# Side-chain replacements in an antibody Fv against a putative restriction endonuclease domain

The target was a putative restriction endonuclease domain-containing protein from Cyanophyceae.

Target sequence, possibly a single domain of the protein: MPDWTIEILSPGQSYTEVVKNILHCLSHGTQMGWLIDPAEQLVFVYCPNQSTAFYEEMEAKLPVPDFAEAFDLTVKELFAWLKE

Starting Fv, numbered sequentially along each chain: VH: QVQLTESGPGLVAPSQSLSITCTVSGFSLTDYSVHWVRQPPGKGLEWLVVIFTSGFAIYNSALKSRLSISKDNSKSQVFLKMNSLQTDDTAMYYCARFKGKEYWGQGTTLTVSS VL: DIELTQSPATLSVTPGDSVSLSCRASQSVGSYLHWYQQKSHESPRLLIKYASQLVSGIPSRFSGSGSGTDFTLSINSVETEDFGMYFCQQRNRTPYTFGGGTKLEIK

Folding the sequences together gives this model.
């Protein structure tokens, strides 16, 4: 299982289906999951034994796993990259 | 001009249900999420729920079994329903937009009393 | 749920005094901590977002600092319109939670 799983929601795709996959990874050793919703410009963040977090504000810094702690990315920067 | 306005029944008996409506103007519910927050008299604030543009929602887990949220994009309205009301649900109920510039409604008072 | 403990419960000051309000989280919230002002019979007003970012239109006498579990709102030279309630809010994890508040009142 990956330490960090990243899922990007496709148009028309159910949140529930993607969340189930992320939760499955978390139950098998994954440290963090991101569900990126490009239409809403929103990132949900899932961690083991923690409630859901979400980041919708452009200046919000996105949480990253401990091994990537030097990585500094905002919601705005993420979605600017994805437009490329 | 961005505005959120709450409306509701005011007074409700225990064990009944309520529906509070947030009517928005100056922005579209297809572009912004809406949050609900309540404040009991003389007390702090309690976050209840967010509804996203897709209609997906995240509830405060302490209230999840009693809350439901929906919206009508064409009417610019968000609906908060709460079941099994008790006197400690008495509070000012606010809807708010947090994304971008933050706006709050003026709130509507709910009193749960026999 | 992440608890936020605000202290002191009440601050009594004279206009012109400088003050600091404390907010402590039961676990780290990183920098996902916001500050609100609320006057009687009004909706909350956002002052500071992300621990230290002053909201547009808020006077520069307000400032915020801290990260992790310990946060401070400072008001340099309190003005008469500053009296009211102050709440901290965390947005690190759902449910979003608020502190119990600090009342800033005239001495």
């Amino acid at each position: 299982m990956p330490d960090w799983t990243i899922e990007i929601l496709s148009p028309g795709q159910s949140y529930t289906e993607v969340v189930k996959n992320i939760l499955h990874c978390l139950s098998h050793g994954t440290q963090m999951g991101w569900l990126i919703d490009p239409a809403e410009q929103l990132v949900f963040v899932y961690c083991p034994n923690q409630s859901t977090a979400f980041y919708e504000e452009m200046e919000a810094k996105l949480p990253v796993p401990d091994f990537a702690e030097a990585f500094d990315l905002t919601v705005k920067e993420l979605f600017a990259w994805l437009k490329e | 001009q961005v505005q959120l306005t709450e409306s509701g029944p005011g007074l409700v008996a225990p064990s009944q249900s309520l529906s509070i409506t947030c009517t928005v103007s100056g922005f579209s519910l297809t572009d912004y999420s809406v949050h609900w927050v309540r404040q009991p008299p003389g007390k702090g604030l309690e976050w209840l729920v967010v509804i996203f543009t897709s209609g997906f929602a995240i509830y405060n887990s302490a209230l999840k079994s009693r809350l439901s949220i929906s919206k009508d994009n064409s009417k610019s309205q968000v609906f908060l329903k709460m079941n099994s009301l008790q006197t400690d649900d008495t509070a000012m109920y606010y809807c708010a937009r947090f994304k971008g510039k933050e706006y709050w409604g003026q709130g509507t008072t709910l009193t749960v009393s026999s | 749920d992440i608890e936020l403990t605000q202290s002191p419960a009440t601050l009594s000051v004279t206009p012109g005094d400088s003050v600091s309000l404390s907010c402590r989280a039961s676990q780290s919230v990183g920098s996902y901590l916001h500050w609100y002002q609320q006057k009687s019979h009004e909706s909350p007003r956002l002052l500071i977002k992300y621990a230290s970012q002053l909201v547009s239109g808020i006077p520069s006498r307000f400032s915020g600092s801290g990260s992790g579990t310990d946060f401070t709102l400072s008001i340099n030279s309190v003005e008469t319109e500053d009296f009211g309630m102050y709440f901290c809010q965390q947005r690190n994890r759902t449910p979003y939670t608020f502190g119990g508040g600090t009342k800033l009142e005239i001495k």

Every structure and outcome here comes from computational prediction, and nothing was measured.

## VH T53→Y

VH T53 in CDR-H2 rested against target E40 and hydrogen-bonded to it through both backbone and side chain. The variant ranked worse than the starting design, which remained the baseline. Tyrosine still met E40, but its side chain now bonded to the glutamate's backbone, and VL N92 and R93 lost hydrogen bonds. Threonine's short reach probably suited the carboxylate better.

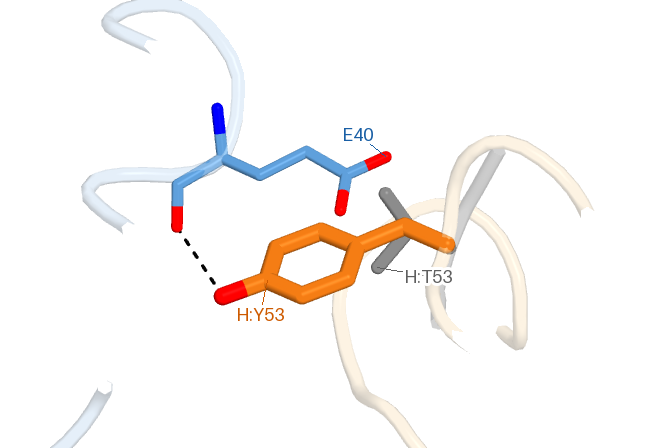
VH T53→Y beside target E40, with the old side chain gray, the new one orange and the target blue. These views use one predicted model apiece and draw its polar contacts as dashes; the text goes by what most predictions agree on, which may be fewer bonds.

## VH F52→T + VL Y50→R

VH F52 in CDR-H2 lay across target E40, L42, F44 and F54. VL Y50 in CDR-L2 hydrogen-bonded to target E57 and contacted E59 and A60. This pair ranked far worse. No reliable complex was predicted, so there were no new contacts to read. Losing a ring from a hydrophobic patch was a plausible cause, although neither replacement was isolated.

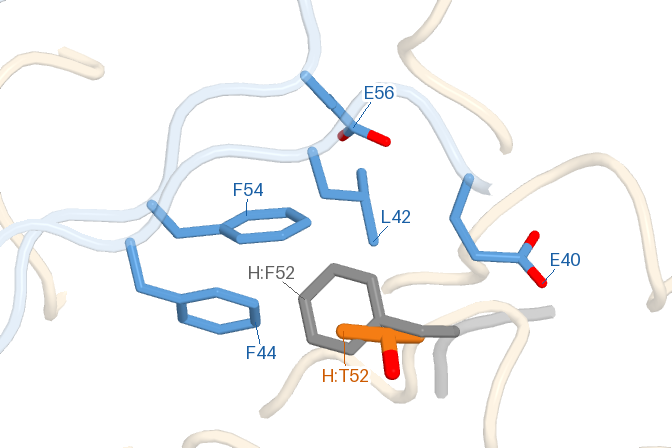
VH F52→T with target E40, L42, F44, F54 and E56.

## VH S33→T

In CDR-H1, VH S33 hydrogen-bonded to target E56. The ranking hardly moved, and serine stayed. Threonine made the same bond, suggesting that the site accepted an extra methyl group beside the hydroxyl.

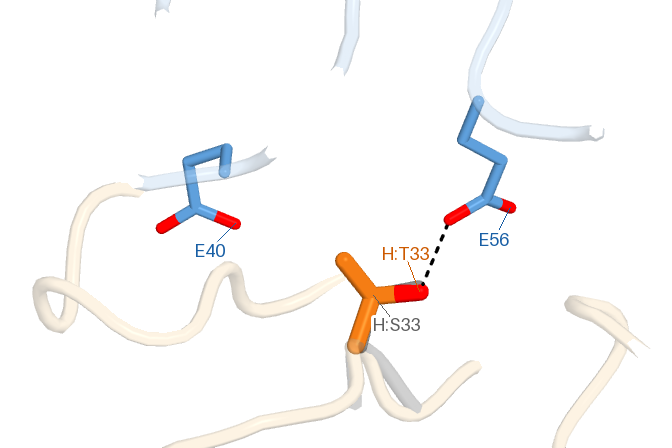
VH S33→T near target E40 and E56.

## VL Y32→Q + VL Y50→N

VL Y32 in CDR-L1 leaned on target Y55 and bonded to the K61 backbone, while VL Y50 covered target E57, E59 and A60. The variant ranked about level with the baseline and was not kept. Glutamine retained the Y55 contact, whereas asparagine only grazed E59. VL N92 gained a hydrogen bond to target Y55, but the contacts did not fully explain why the losses cost so little.

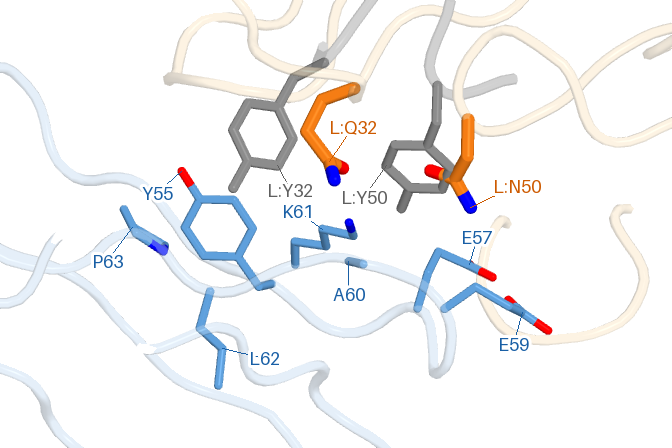
VL Y32→Q + VL Y50→N with target Y55, E57 and E59 through P63.

## VL Y96→W

VL Y96 in CDR-L3 sat against target F54. Tryptophan ranked better and entered the baseline. It contacted the same phenylalanine, while VH H35 lost its hydrogen bond to target E56. The larger ring may have covered F54 well enough to outweigh that loss.

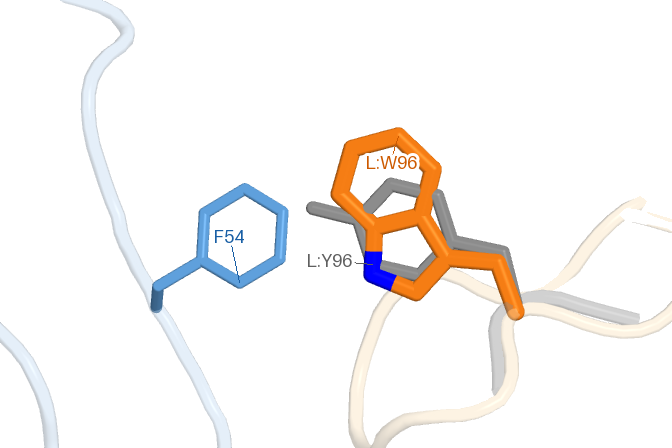
VL Y96→W beside target F54.

## VH I58→V + VL S31→D

VH I58 in CDR-H2 contacted target F44 and F54, and VL S31 in CDR-L1 had no consistent partner. Together the replacements ranked better, and both were carried forward. Valine only brushed F44, aspartate lightly touched target K61, and the bond between VH H35 and target E56 returned. An acid near a lysine might have helped, as might reduced crowding, but the effects could not be separated.

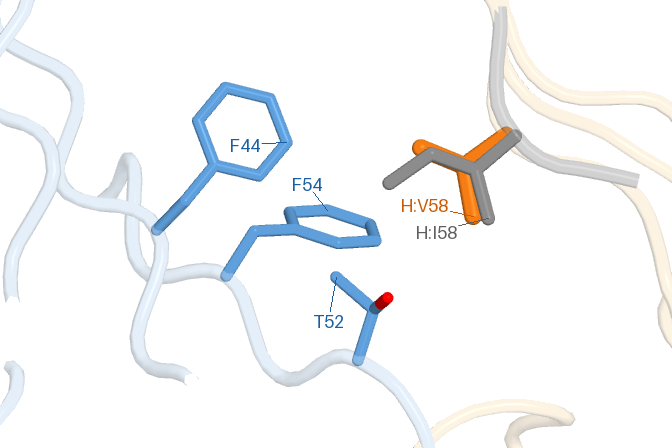
VH I58→V with target F44, T52 and F54.

## VH F52→Y

This replacement added a hydroxyl to the VH ring that lay on target L42, F44 and F54. It ranked far worse than the baseline, and the Fv could no longer be placed with confidence. The hydrophobic patch probably had no room or bonding partner for the hydroxyl. Along with the earlier threonine variant, this suggested a need for a large, wholly nonpolar side chain.

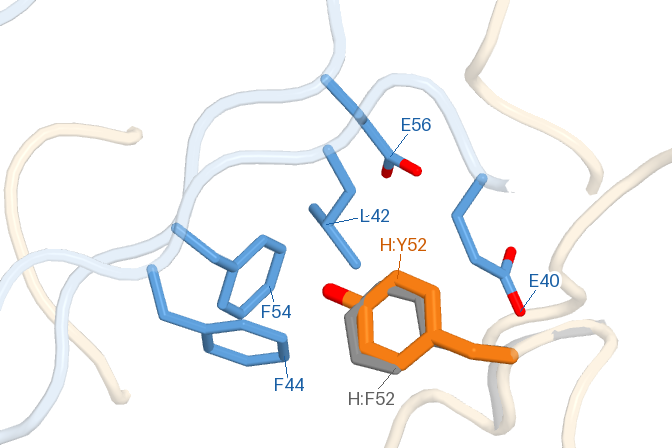
VH F52→Y among target E40, L42, F44, F54 and E56.

## VH S54→R

VH S54 in CDR-H2 made only glancing contact with target Y15 and E40. Arginine left the ranking essentially unchanged and was not adopted. It reached target L9 and formed a salt bridge with D37. At the interface edge, the cost of ordering and desolvating a long charged side chain may have cancelled the gain.

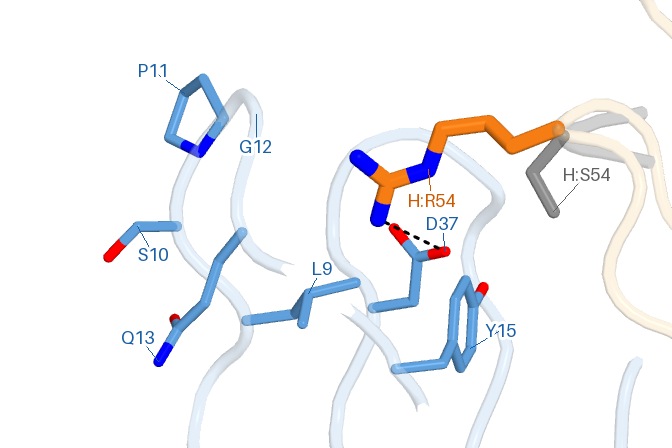
VH S54→R with target L9 through Q13, Y15 and D37.

## VH T53→Y + VL Y32→L

VH T53 held target E40, and VL Y32 met target Y55 and the K61 backbone. The combination ranked worse. Tyrosine lay against target A39 and E40 without a side-chain hydrogen bond, and leucine kept Y55 but could not bond to K61. VH F52 also lost touch with E40. Since VH T53→Y had ranked worse alone, the leucine was not necessarily at fault.

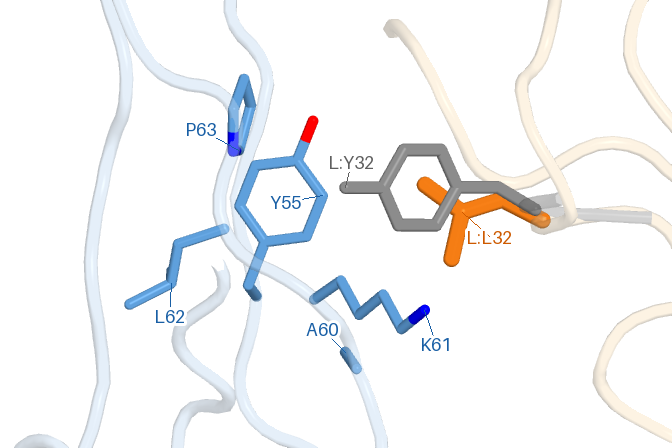
VL Y32→L with target Y55 and A60 through P63.

## VH F56→P + VL R93→K

VH F56 in CDR-H2 rested on target Y15 and F44. VL R93 in CDR-L3 bonded to target Q50 and the backbones of V45 and S51, and touched A53. The result ranked far worse. Proline kept the same neighbours, while lysine retained only Q50. Proline may have strained the loop or covered the aromatic residues poorly, and the lost arginine bonds could also have contributed.

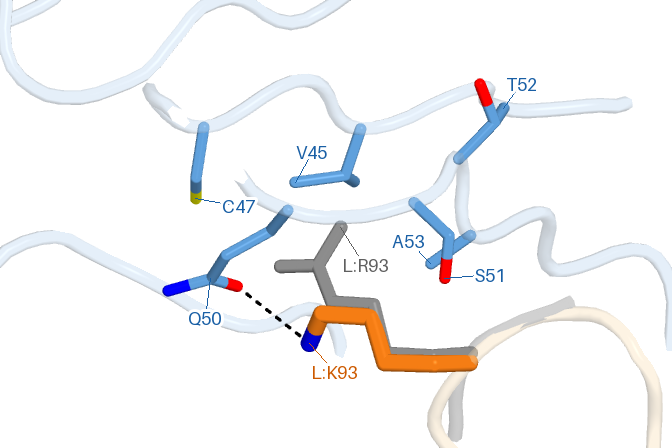
VL R93→K with target V45, C47 and Q50 through A53.

## VH T53→H + VL T94→K

VH T53 bonded to target E40, while VL T94 in CDR-L3 bonded to target S51 and T52 and touched F54. This variant ranked far worse and yielded no trustworthy arrangement of the complex. Both sites may favor a compact hydroxyl-bearing residue, though either replacement could have caused the drop.

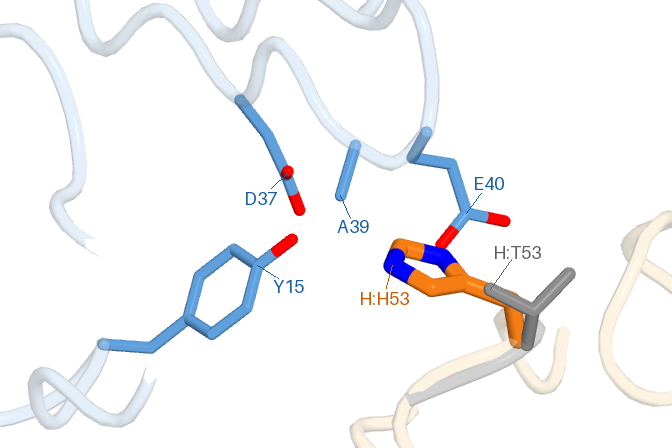
VH T53→H, laid onto the baseline's pose, with target Y15, D37, A39 and E40.

## VL Q53→P

VL Q53 in CDR-L2 just reached target E59. Proline ranked about the same, so the baseline stood. It had no consistent target contact, while VL K49 gained a salt bridge with target E57. The glutamine had apparently contributed little.

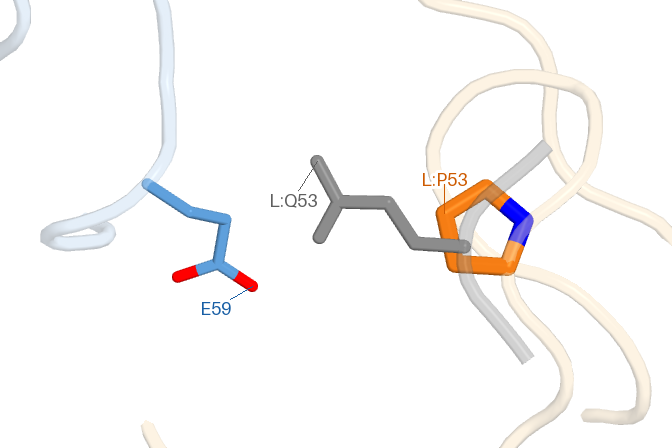
VL Q53→P near target E59.

## VL Y32→H

The baseline's VL Y32 lay against target Y55 and bonded to the K61 backbone. With histidine the design ranked better and became the new baseline. Those interactions survived, the ring also settled against target A60 and K61, and VL N92 gained a hydrogen bond to Y55. A smaller polar ring probably fitted this loop more closely while preserving the K61 bond that glutamine and leucine had lacked.

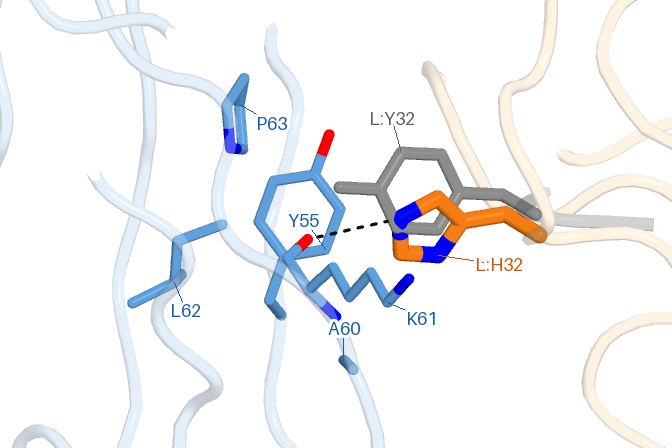
VL Y32→H with target Y55 and A60 through P63.

## VL R93→L

By this point, VL R93 contacted and hydrogen-bonded to target Q50 alone. Leucine made no appreciable difference to the ranking and was not retained. It touched Q50 without the bond, implying that arginine's charge was dispensable in this baseline. That cast some suspicion on the proline in VH F56→P + VL R93→K, although the arginine had been more engaged then.

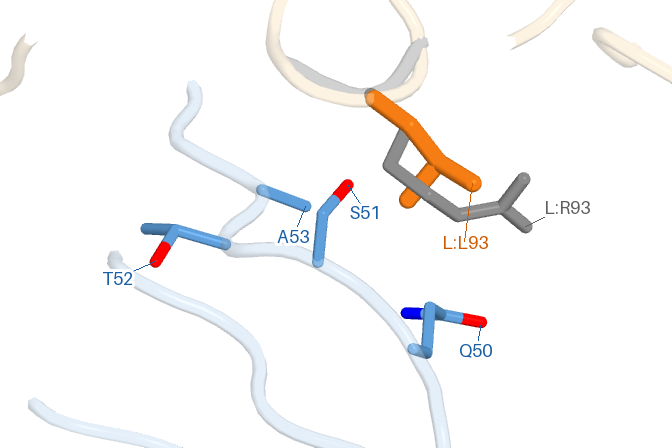
VL R93→L beside target Q50 through A53.

## VH V50→L + VL Y50→G

VH V50 in CDR-H2 contacted target F54, and VL Y50 engaged target E57, E59 and A60. Replacing both gave a design that ranked far worse. Leucine still met F54, but glycine had no stable contact. VH H35 lost touch with F54, and both it and VH S33 lost their bonds to target E56. Because an earlier pair had tolerated losing the VL Y50 ring, crowding by leucine or glycine's flexibility seemed likelier causes.

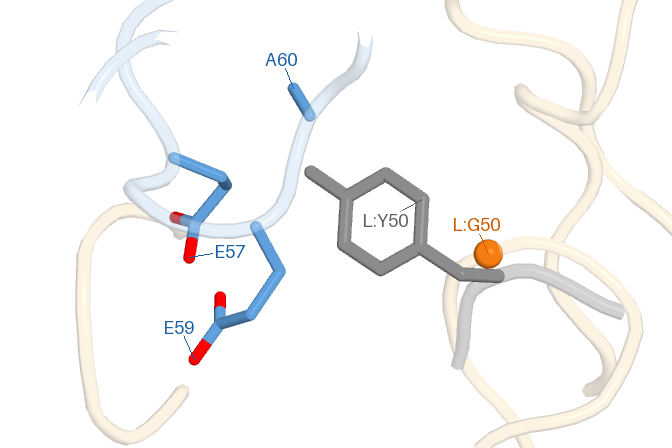
VL Y50→G with target E57, E59 and A60.

## VH S54→Q + VL R91→V

VH S54 skimmed target Y15 and E40, while VL R91 in CDR-L3 formed a salt bridge with target E57. The variant ranked roughly even with the baseline, which was kept. Glutamine rested on Y15, and valine gave up the salt bridge for faint contact with target F54 and Y55. Either the bridge mattered little or gains elsewhere offset its loss.

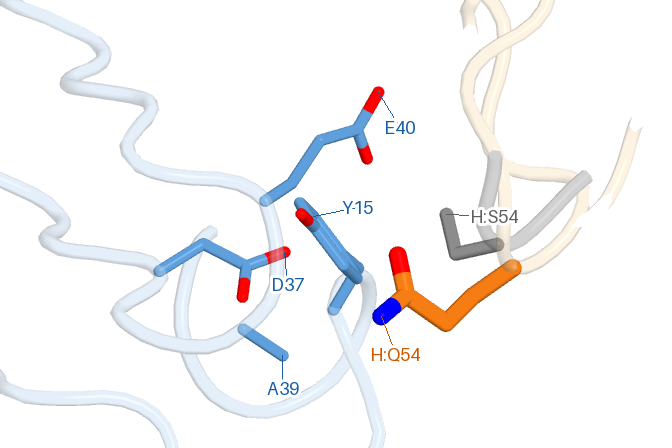
VH S54→Q with target Y15, D37, A39 and E40.

## VH I58→V + VL S31→D + VL Y32→H + VL Y96→W

The best design overall carried these four replacements. It ranked far better than the start, and its interface was predicted with confidence.

Final Fv: VH: QVQLTESGPGLVAPSQSLSITCTVSGFSLTDYSVHWVRQPPGKGLEWLVVIFTSGFAVYNSALKSRLSISKDNSKSQVFLKMNSLQTDDTAMYYCARFKGKEYWGQGTTLTVSS VL: DIELTQSPATLSVTPGDSVSLSCRASQSVGDHLHWYQQKSHESPRLLIKYASQLVSGIPSRFSGSGSGTDFTLSINSVETEDFGMYFCQQRNRTPWTFGGGTKLEIK

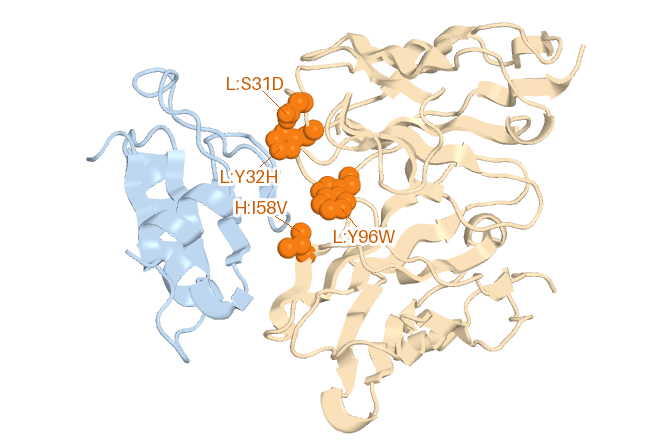
The whole final complex, with the target pale blue, the Fv pale orange and the replaced side chains as orange spheres.

## What the predictions favored

The predictions favored close nonpolar packing around target L42, F44 and F54. Phenylalanine at VH 52 and tryptophan at VL 96 had the clearest support, with VH V50 and F56 worth preserving on the weaker evidence of paired replacements.

Around that core, they favored compact hydrogen-bonding residues: VH T53 for target E40, serine or threonine at VH 33 for target E56, and VL H32 for target Y55 and K61. VL T94 probably played a similar part along target S51 and T52. VH 54, VL 53 and, in the final background, VL 93 were more permissive, and neither the variant that gained a salt bridge to target D37 nor the one that lost a bridge to E57 shifted much.

The predictions argued against a hydroxyl at VH 52 and a bulky ring at VH 53. Proline at VH 56, leucine at VH 50, glycine or arginine at VL 50 and lysine at VL 93 or 94 also deserved caution, although each appeared only in a pair.